# Reading a nanobody interface on a transposase zinc-ribbon protein

The surface covered by this nanobody combined the target's extended N-terminal segment, a loop containing leucine, proline and tyrosine, and a neighbouring helical patch. The target was a transposase zinc-ribbon domain-containing protein from the Bacteroidota/Chlorobiota group.

Target sequence: MADIKVDYEDLVLNLRKRFKDEETCLKFLADLKWKDGFVCKKCGHTNYCKGKTPYSRRCTRCKKEESATANTAFHRCKIPMIQAFEMALLVCKLPGYSSYQISKKMNIRQMTCYNFQKKVQLCMTDPEKEPVLAALSQI

Starting nanobody: QLQLVESGGGLVQAGGSMRLSCAASGFTNINAMGWHRQAPGKQRELVAKIVGGMAIYDDSVKGRFTISRDNTKNTVYLQMNSLKVEDTAVYYCAALTPVDDEHYIYWGQGTQVTVSS

Folding the sequences together gives this model.
């Protein structure tokens, strides 16, 4: 039986190669969210224009805006988007780290790590929110 | 002693189905389980894995293969439907386990799946 160490630093390097800033993170979320087209959550209309924030979409009928992060583990995230992506990847690909271990690896306050880890874990089994995490864990 | 034991492989005709099983023993904690495969002359590649209830599939098997895990038995299953000749490979069970601050992958010995036309 072969025993191969899974390297956290290699995972972070691969992540940073793909996601260089908040804009690239938001683009990933938006592309995935609307790959099958835009449908307004409020009124069902399918035509949109650019919203106020990067990669947000605004319904042209009712003017409701939807951000790229809405209805994902990253909604209302209190840590920088790149760090949130890194922590989500860690939880999904290297499960079993405690919030203390995550805090030490990422130099983020333990309670922040605990809260976000718990949120990611709940999203992993939520049919509406799981697909984003699955897509992220495949990079 | 840590063991992963695959079973269920064999010969099947194209279009057929097969179910692989992998039983893990001796592990105190298994954070993820999955299946990889290696065809002759090719590198070992991910087929499917299950992490915290989340199933992840390679694009080549999506919609045809289903991974599931019975945590009470520490056993992972791979249901393979609509099999193609291209699915012919040795299928390896994998288990991800934490040791201190590190993660390690343990491999089974593999089971041959042969799909004939």
């Amino acid at each position: 039986m072969a025993d191969i160490k899974v390297d956290y630093e290699d995972l972070v390097l691969n992540l940073r190669k793909r996601f260089k800033d908040e804009e690239t993170c938001l683009k990933f979320l938006a592309d995935l969210k609307w790959k099958d087209g835009f449908v307004c959550k409020k009124c069902g209309h399918t035509n949109y224009c650019k919203g106020k924030t990067p990669y947000s979409r605004r319904c042209t009928r009712c003017k409701k805006e939807e951000s790229a992060t809405a209805n994902t583990a990253f909604h209302r995230c209190k840590i920088p988007m790149i760090q949130a992506f890194e922590m989500a990847l860690l939880v999904c690909k290297l499960p079993g780290y405690s919030s203390y271990q995550i805090s030490k690896k990422m130099n983020i306050r333990q309670m922040t790590c605990y809260n976000f880890q718990k949120k990611v874990q709940l999203c992993m089994t939520d049919p509406e929110k799981e697909p984003v995490l699955a897509a992220l864990s495949q990079i | 002693q840590l063991q992963l034991v695959e079973s269920g492989g064999g010969l099947v005709q194209a279009g057929g189905s097969m179910r692989l099983s992998c039983a893990a023993s001796g592990f105190t904690n298994i954070n993820a389980m999955g299946w990889h495969r290696q065809a002759p002359g090719k590198q070992r590649e991910l087929v499917a894995k299950i992490v915290g209830g989340m199933a992840i599939y390679d694009d080549s098997v999506k919609g045809r293969f289903t991974i599931s895990r019975d945590n009470t038995k520490n056993t992972v299953y791979l249901q393979m439907n609509s099999l193609k000749v291209e699915d012919t490979a040795v299928y390896y069970c994998a288990a991800l386990t934490p040791v201190d601050d590190e993660h390690y992958i343990y491999w089974g010995q593999g089971t041959q799946v042969t799909v004939s036309s």

All structures and binding effects here were model predictions, and experiments might show something different. Numbering is sequential along each chain and follows no antibody scheme.

At the start, the binder's CDR3 ran alongside the N-terminal segment, with backbone hydrogen bonds to target I4 and V6. CDR1 met target P95, and CDR2 lay against the helices. Each trial mutated the parent, meaning the best binder design up to that point.

## 1. Y104R

Y104R left predicted affinity diminished versus the parent. In CDR3, the tyrosine had rested against target D3 and K5. Arginine might have suited the aspartate, but it also put a positive charge near the lysine and removed a flat ring. The variant could not be placed reliably on the target, so either cost was only a possible explanation. Tyrosine stayed.

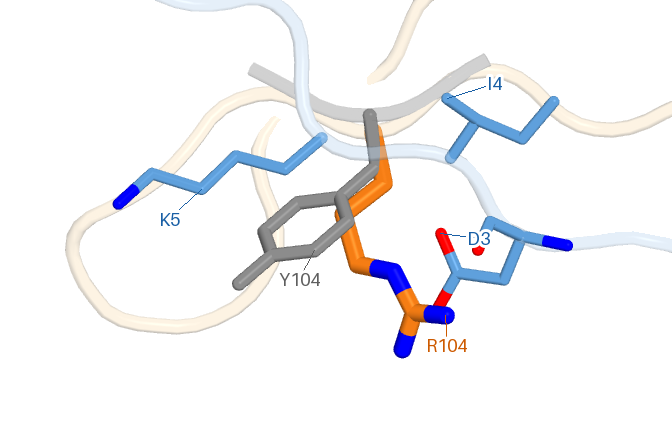
Y104R laid onto the parent's pose near target D3, I4 and K5, with the old side chain gray, the new one orange and target residues blue. Here and below, any dashes link polar atoms that lie close in one sampled model; the discussion ignores those that don't recur across predictions.

## 2. N31D and G52R

The outcome of N31D with G52R was a predicted loss of binding. Binder N31 in CDR1 had touched target P95 and hydrogen-bonded to its backbone, while G52 in CDR2 only grazed target M124 and T125.

Aspartate lacks asparagine's side-chain hydrogen-bond donor, and arginine needs far more room than glycine. Either could have hurt, but no dependable pose emerged and the mutations were not tried separately. Both were dropped.

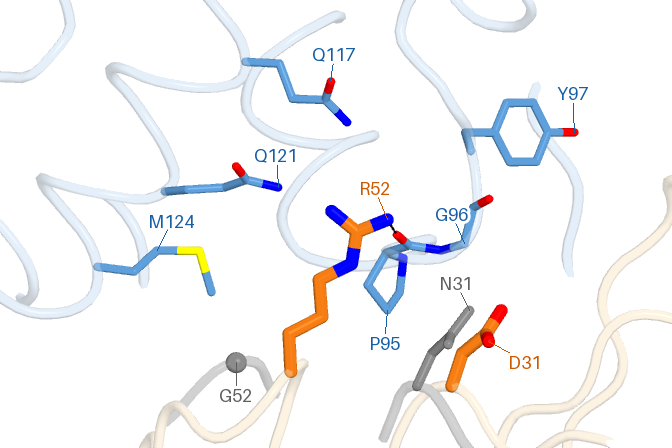
G52R and N31D, shown with target P95, G96, Y97, Q117, Q121 and M124.

## 3. Y104L

For Y104L, the direction of predicted binding was downward. Leucine offered an uncharged, hydrophobic replacement for the ring beside target D3 and K5, though its own contacts remained uncertain. Since arginine had also fared worse, charge alone seemed an insufficient explanation, and the shape of tyrosine probably mattered. The parent was unchanged.

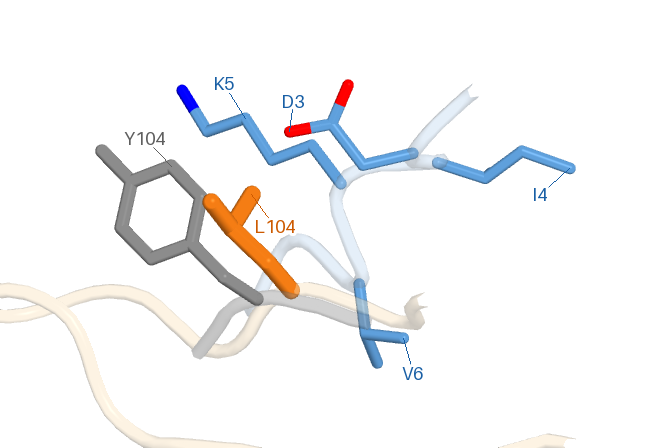
Y104L beside target D3, I4, K5 and V6.

## 4. I56V

With I56V in the binder, affinity was predicted to rise sharply. This CDR2 isoleucine had contacted target Q138, whereas valine lay against both A134 and Q138. Binder K49 also gained a hydrogen bond to the backbone of target S137.

Valine keeps isoleucine's branched, hydrophobic character with one carbon fewer. A smaller residue reaching more of the target suggested that CDR2 had settled more snugly against the helix. I56V was carried forward.

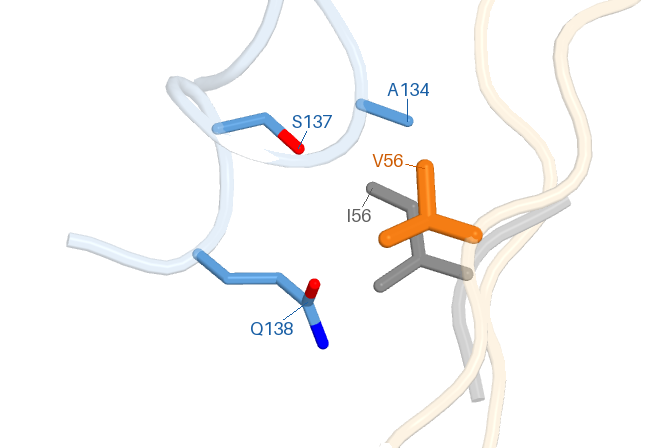
I56V with target A134, S137 and Q138.

## 5. N31F and I105L

The predicted call on N31F with I105L was greatly reduced binding. Phenylalanine could not reproduce the hydrogen bond from binder N31 to the backbone of target P95. In CDR3, I105 had paired its backbone with target I4 and leaned on V6, and leucine moved the branch point of that side chain. The model gave no trustworthy arrangement to show which change mattered, and neither was kept.

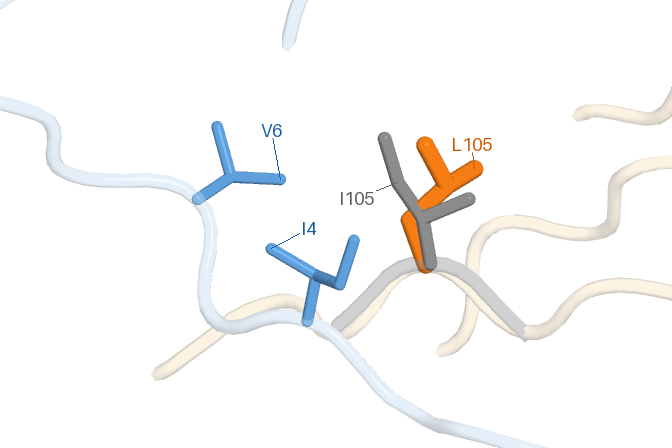
I105L laid onto the parent's pose beside target I4 and V6.

## 6. H103F and Y106V

The variant with H103F and Y106V showed a gain in computed affinity. Binder H103 had sat among target V6, L94 and Y97, hydrogen-bonding to the backbone of P95. Phenylalanine gave up that bond but kept those neighbours, added target G96 and preserved the backbone pairing with V6.

Further along CDR3, Y106 had covered target M1 and D3. Valine only brushed D3, while binder W107 came into contact with M1. A nonpolar ring plausibly suited the largely hydrophobic site around position 103, but the gain could be credited only to the pair. Both joined I56V in the parent.

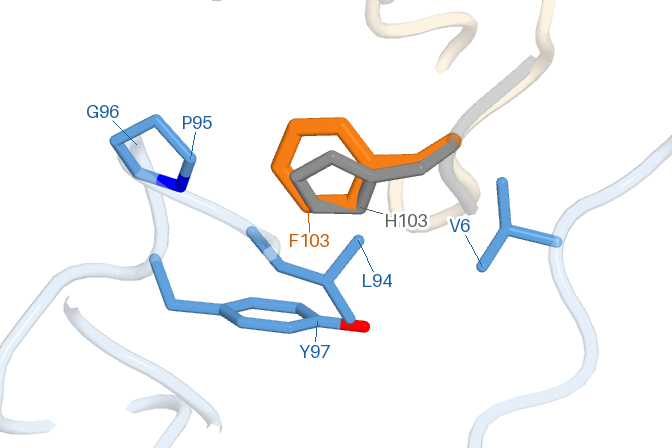
H103F among target V6, L94, P95, G96 and Y97.

## 7. F103M and Y104H

F103M with Y104H left predicted affinity far below the parent's. Flexible methionine replaced the ring between target V6 and the L94 to Y97 loop. Histidine put a smaller, more polar ring where binder Y104 had, in this parent, contacted target I4 and K5. Poorer packing at these adjacent positions was a reasonable guess, although the variant's placement was too uncertain to confirm it. Both were discarded.

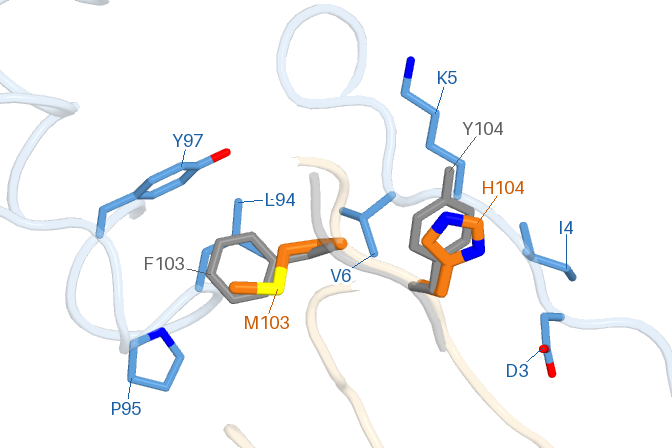
F103M and Y104H laid onto the parent's pose, with target D3 to V6, L94, P95 and Y97.

## 8. E102Q

The outcome of E102Q was a large loss of modelled binding. Binder E102 in CDR3 had lain against target K5 and formed a salt bridge with it. Glutamine is nearly the same size but neutral, which made this a fairly clean test of charge. Lost attraction to the lysine was the likeliest cause, though there was no reliable structure to inspect. Glutamate stayed.

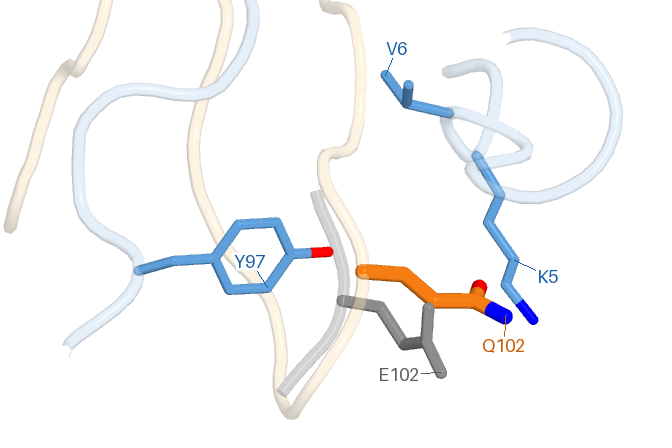
E102Q laid onto the parent's pose near target K5, V6 and Y97.

## 9. F103Y

For F103Y, predicted binding went steeply downward. Tyrosine retained the backbone bond to target V6 and the contacts with V6, G96 and Y97, but lost contact with L94.

The only chemical addition was a hydroxyl, which needs space and is costly to bury without a partner. It may have shifted the ring away from the leucine, though so modest a contact change did not fully explain the size of the drop. Phenylalanine remained.

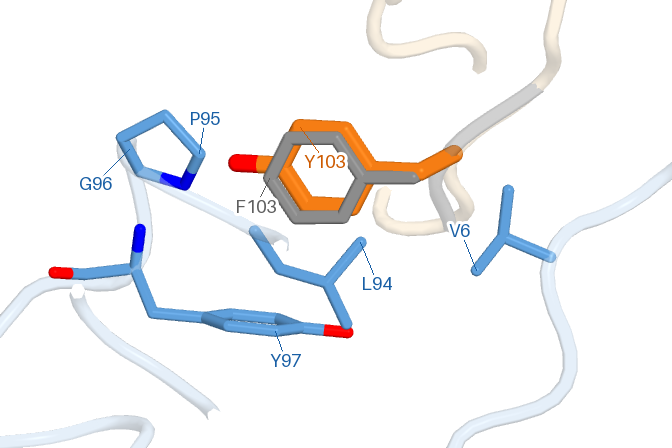
F103Y with target V6, L94, P95, G96 and Y97.

## 10. F103Y and I105V

With both F103Y and I105V in the binder, affinity was expected to fall a long way. Besides adding the hydroxyl at position 103, this variant shortened the side chain that binder I105 had set against target V6, and its binding geometry was unresolved. Tyrosine alone had already been very unfavorable, so the trial showed only that valine did not rescue it. Neither was retained.

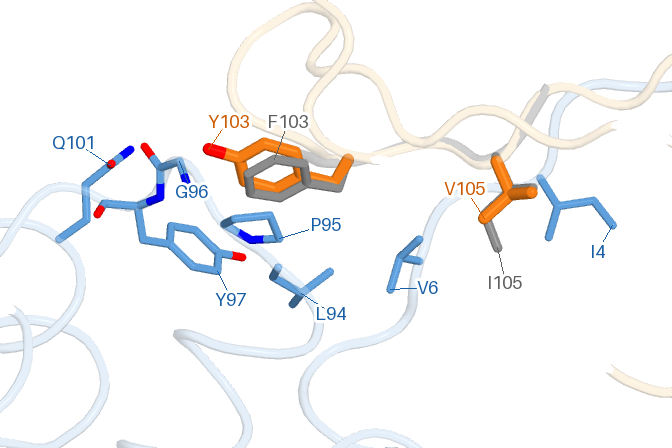
F103Y and I105V laid onto the parent's pose, with target I4, V6, L94 to Y97 and Q101.

## 11. M54H and V106N

The predicted call on M54H with V106N was much weaker binding. Binder M54 in CDR2 had nestled among target C92, M124, E130, L133 and A134, whereas V106 had scarcely reached target D3. A rigid, polar histidine seemed a poor substitute for methionine in that helical patch. That made M54H the stronger suspect, but neither a credible pose nor a single mutant was available to check. The parent stood.

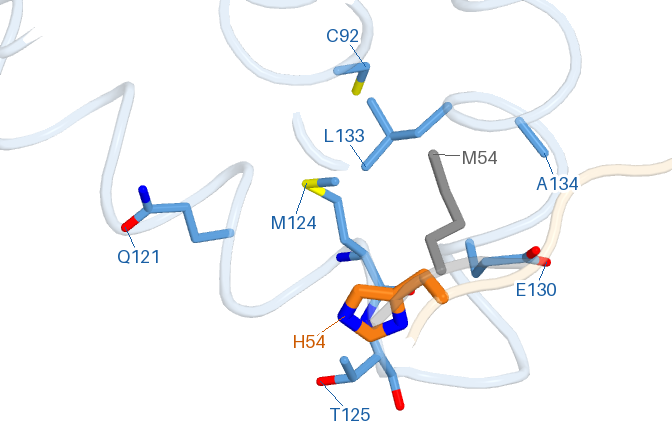
M54H laid onto the parent's pose among target residues including C92, M124, E130, L133 and A134.

## 12. F103L

The F103L variant showed a large loss in computed affinity. Leucine kept the position hydrophobic but lacked the broad face that phenylalanine had presented to target V6, L94, G96 and Y97. Its contacts could not be assigned with confidence. Together with F103Y, this suggested a site sensitive to shape as well as polarity, and F103 was kept.

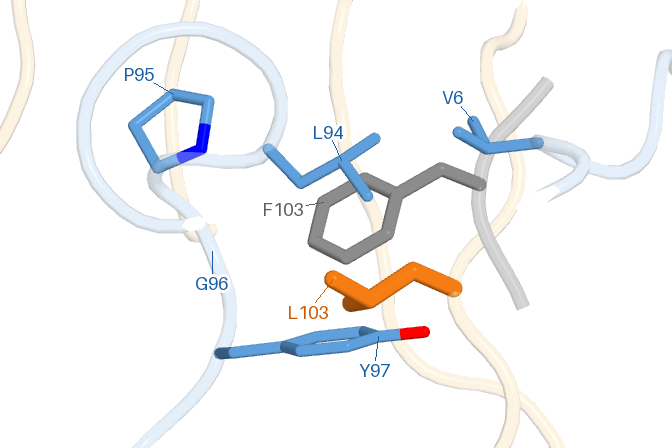
F103L beside target V6, L94, P95, G96 and Y97.

## 13. N31Y and I105E

N31Y with I105E left predicted affinity greatly diminished. A bulky ring replaced the small amide that had bonded to target P95, and a negative charge replaced the hydrocarbon against target V6. Crowding and the cost of burying a charge were both plausible, but the model did not settle on a complex and the effects could not be separated. Both mutations were dropped.

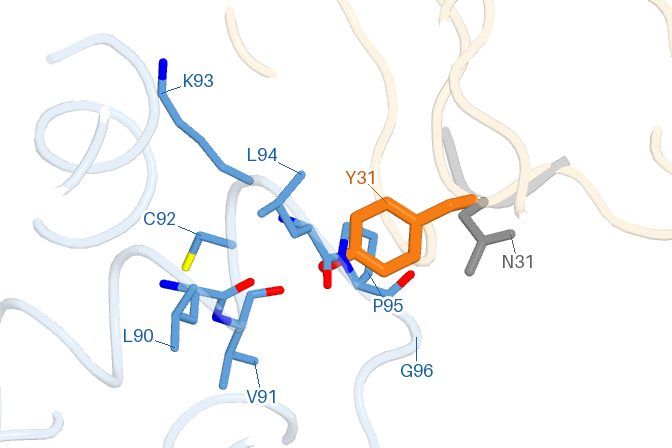
N31Y laid onto the parent's pose beside target L90 to G96.

## 14. I105F

The outcome of I105F was a severe loss of predicted binding. Binder I105 had combined a backbone bond to target I4 with side-chain contact to V6. Phenylalanine could in principle have supplied both, so its bulk, or the loss of the beta branching that favors an extended backbone, may have been responsible. Its placement was uncertain, and isoleucine stayed.

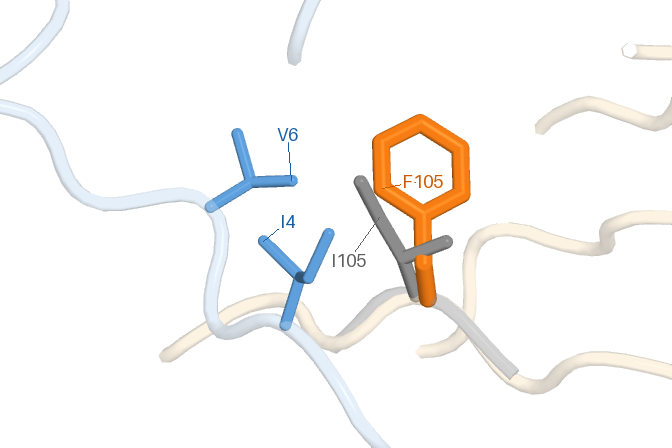
I105F with target I4 and V6.

## 15. F103R and I105P

For F103R with I105P, the direction of modelled binding was strongly downward. Both parent residues had paired their backbones with the target, at V6 and I4 respectively. Arginine brought charge to the nonpolar site around position 103, while proline removed a backbone NH and restricted the chain at 105. Either might have disrupted the pairing, but no convincing pose showed how. Neither was carried forward.

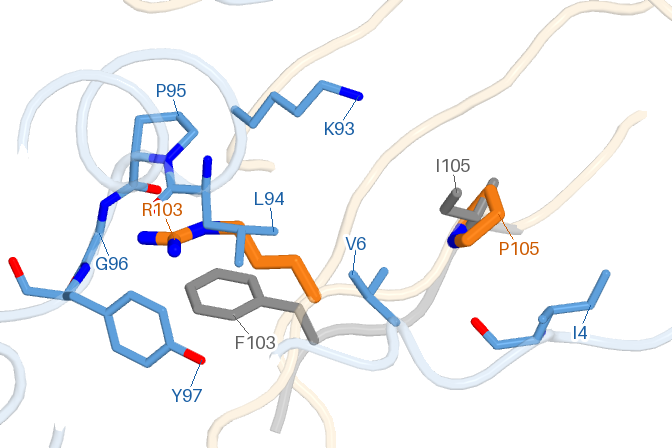
F103R and I105P laid onto the parent's pose, with target I4, V6 and K93 to Y97.

## 16. G53S

With G53S in the binder, affinity was predicted to fall sharply. This CDR2 glycine had made only glancing contact with target T125, and the serine variant could not be positioned reliably, so the contacts did not explain the result. The turn may have needed backbone angles that glycine adopts easily, or had no room for a side chain. Glycine remained.

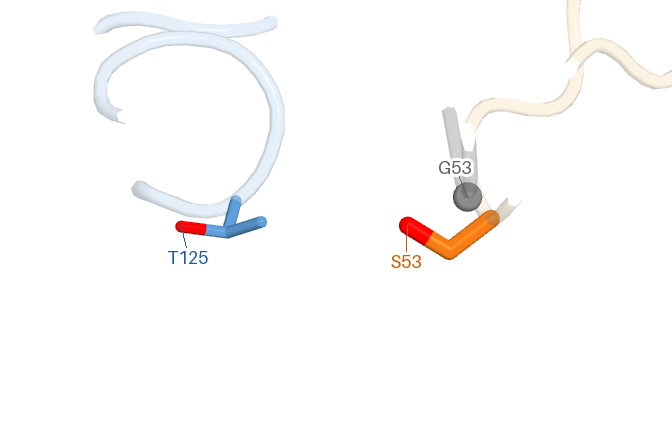
G53S beside target T125.

## 17. P98L

The predicted call on P98L was greatly enhanced binding. Binder P98 in CDR3 had made no consistent target contact, whereas leucine reached target Y97. Elsewhere, binder M54 lost its contact with target C92.

Leucine probably helped by covering more of the tyrosine that binder F103 already touched, although removing proline's backbone constraint could also have contributed. P98L was kept.

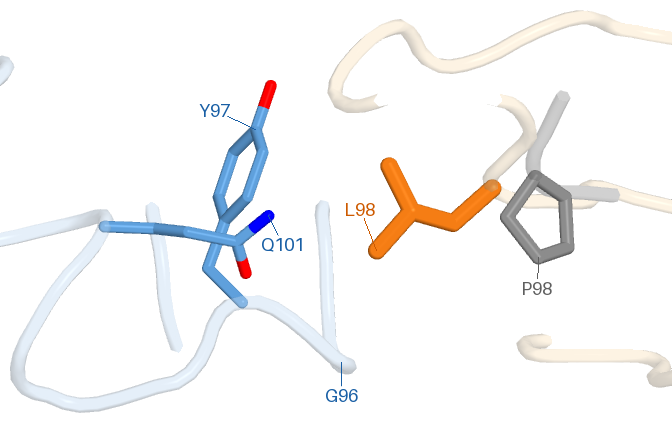
P98L with target G96, Y97 and Q101.

## The resulting design and what the target favored

The best design carried I56V, P98L, H103F and Y106V, and its predicted binding was far better than that of the start.

Final sequence: QLQLVESGGGLVQAGGSMRLSCAASGFTNINAMGWHRQAPGKQRELVAKIVGGMAVYDDSVKGRFTISRDNTKNTVYLQMNSLKVEDTAVYYCAALTLVDDEFYIVWGQGTQVTVSS

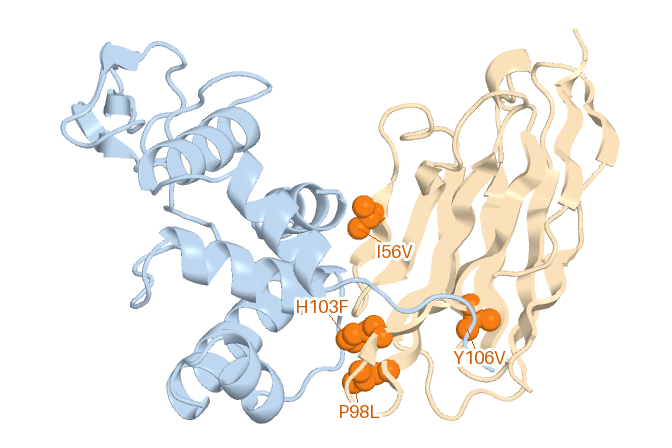
The whole final complex, with the target pale blue, the binder pale orange and side chains that differ from the start as orange spheres.

The predictions favored a CDR3 that paired its backbone with target I4 and V6 and set hydrophobic side chains against the L94 to Y97 loop. In the binder, that meant leucine at 98, phenylalanine at 103, tyrosine at 104 and isoleucine at 105. Glutamate was preferred to glutamine at 102, although the final model showed it touching target K5 without the earlier salt bridge.

Against the helices, the binder did better with a compact valine at 56 and with glycine kept at 53. Flexible, nonpolar M54 and hydrogen-bonding N31 also remained in the interface, but they were mutated only in pairs, so their individual requirements were less certain.

The predictions argued against tyrosine or leucine at binder position 103, arginine or leucine at 104, phenylalanine at 105, and even a small serine at 53. Hydrophobicity alone was not enough on this surface, where the favored side chains also appeared to match the size and shape of each site.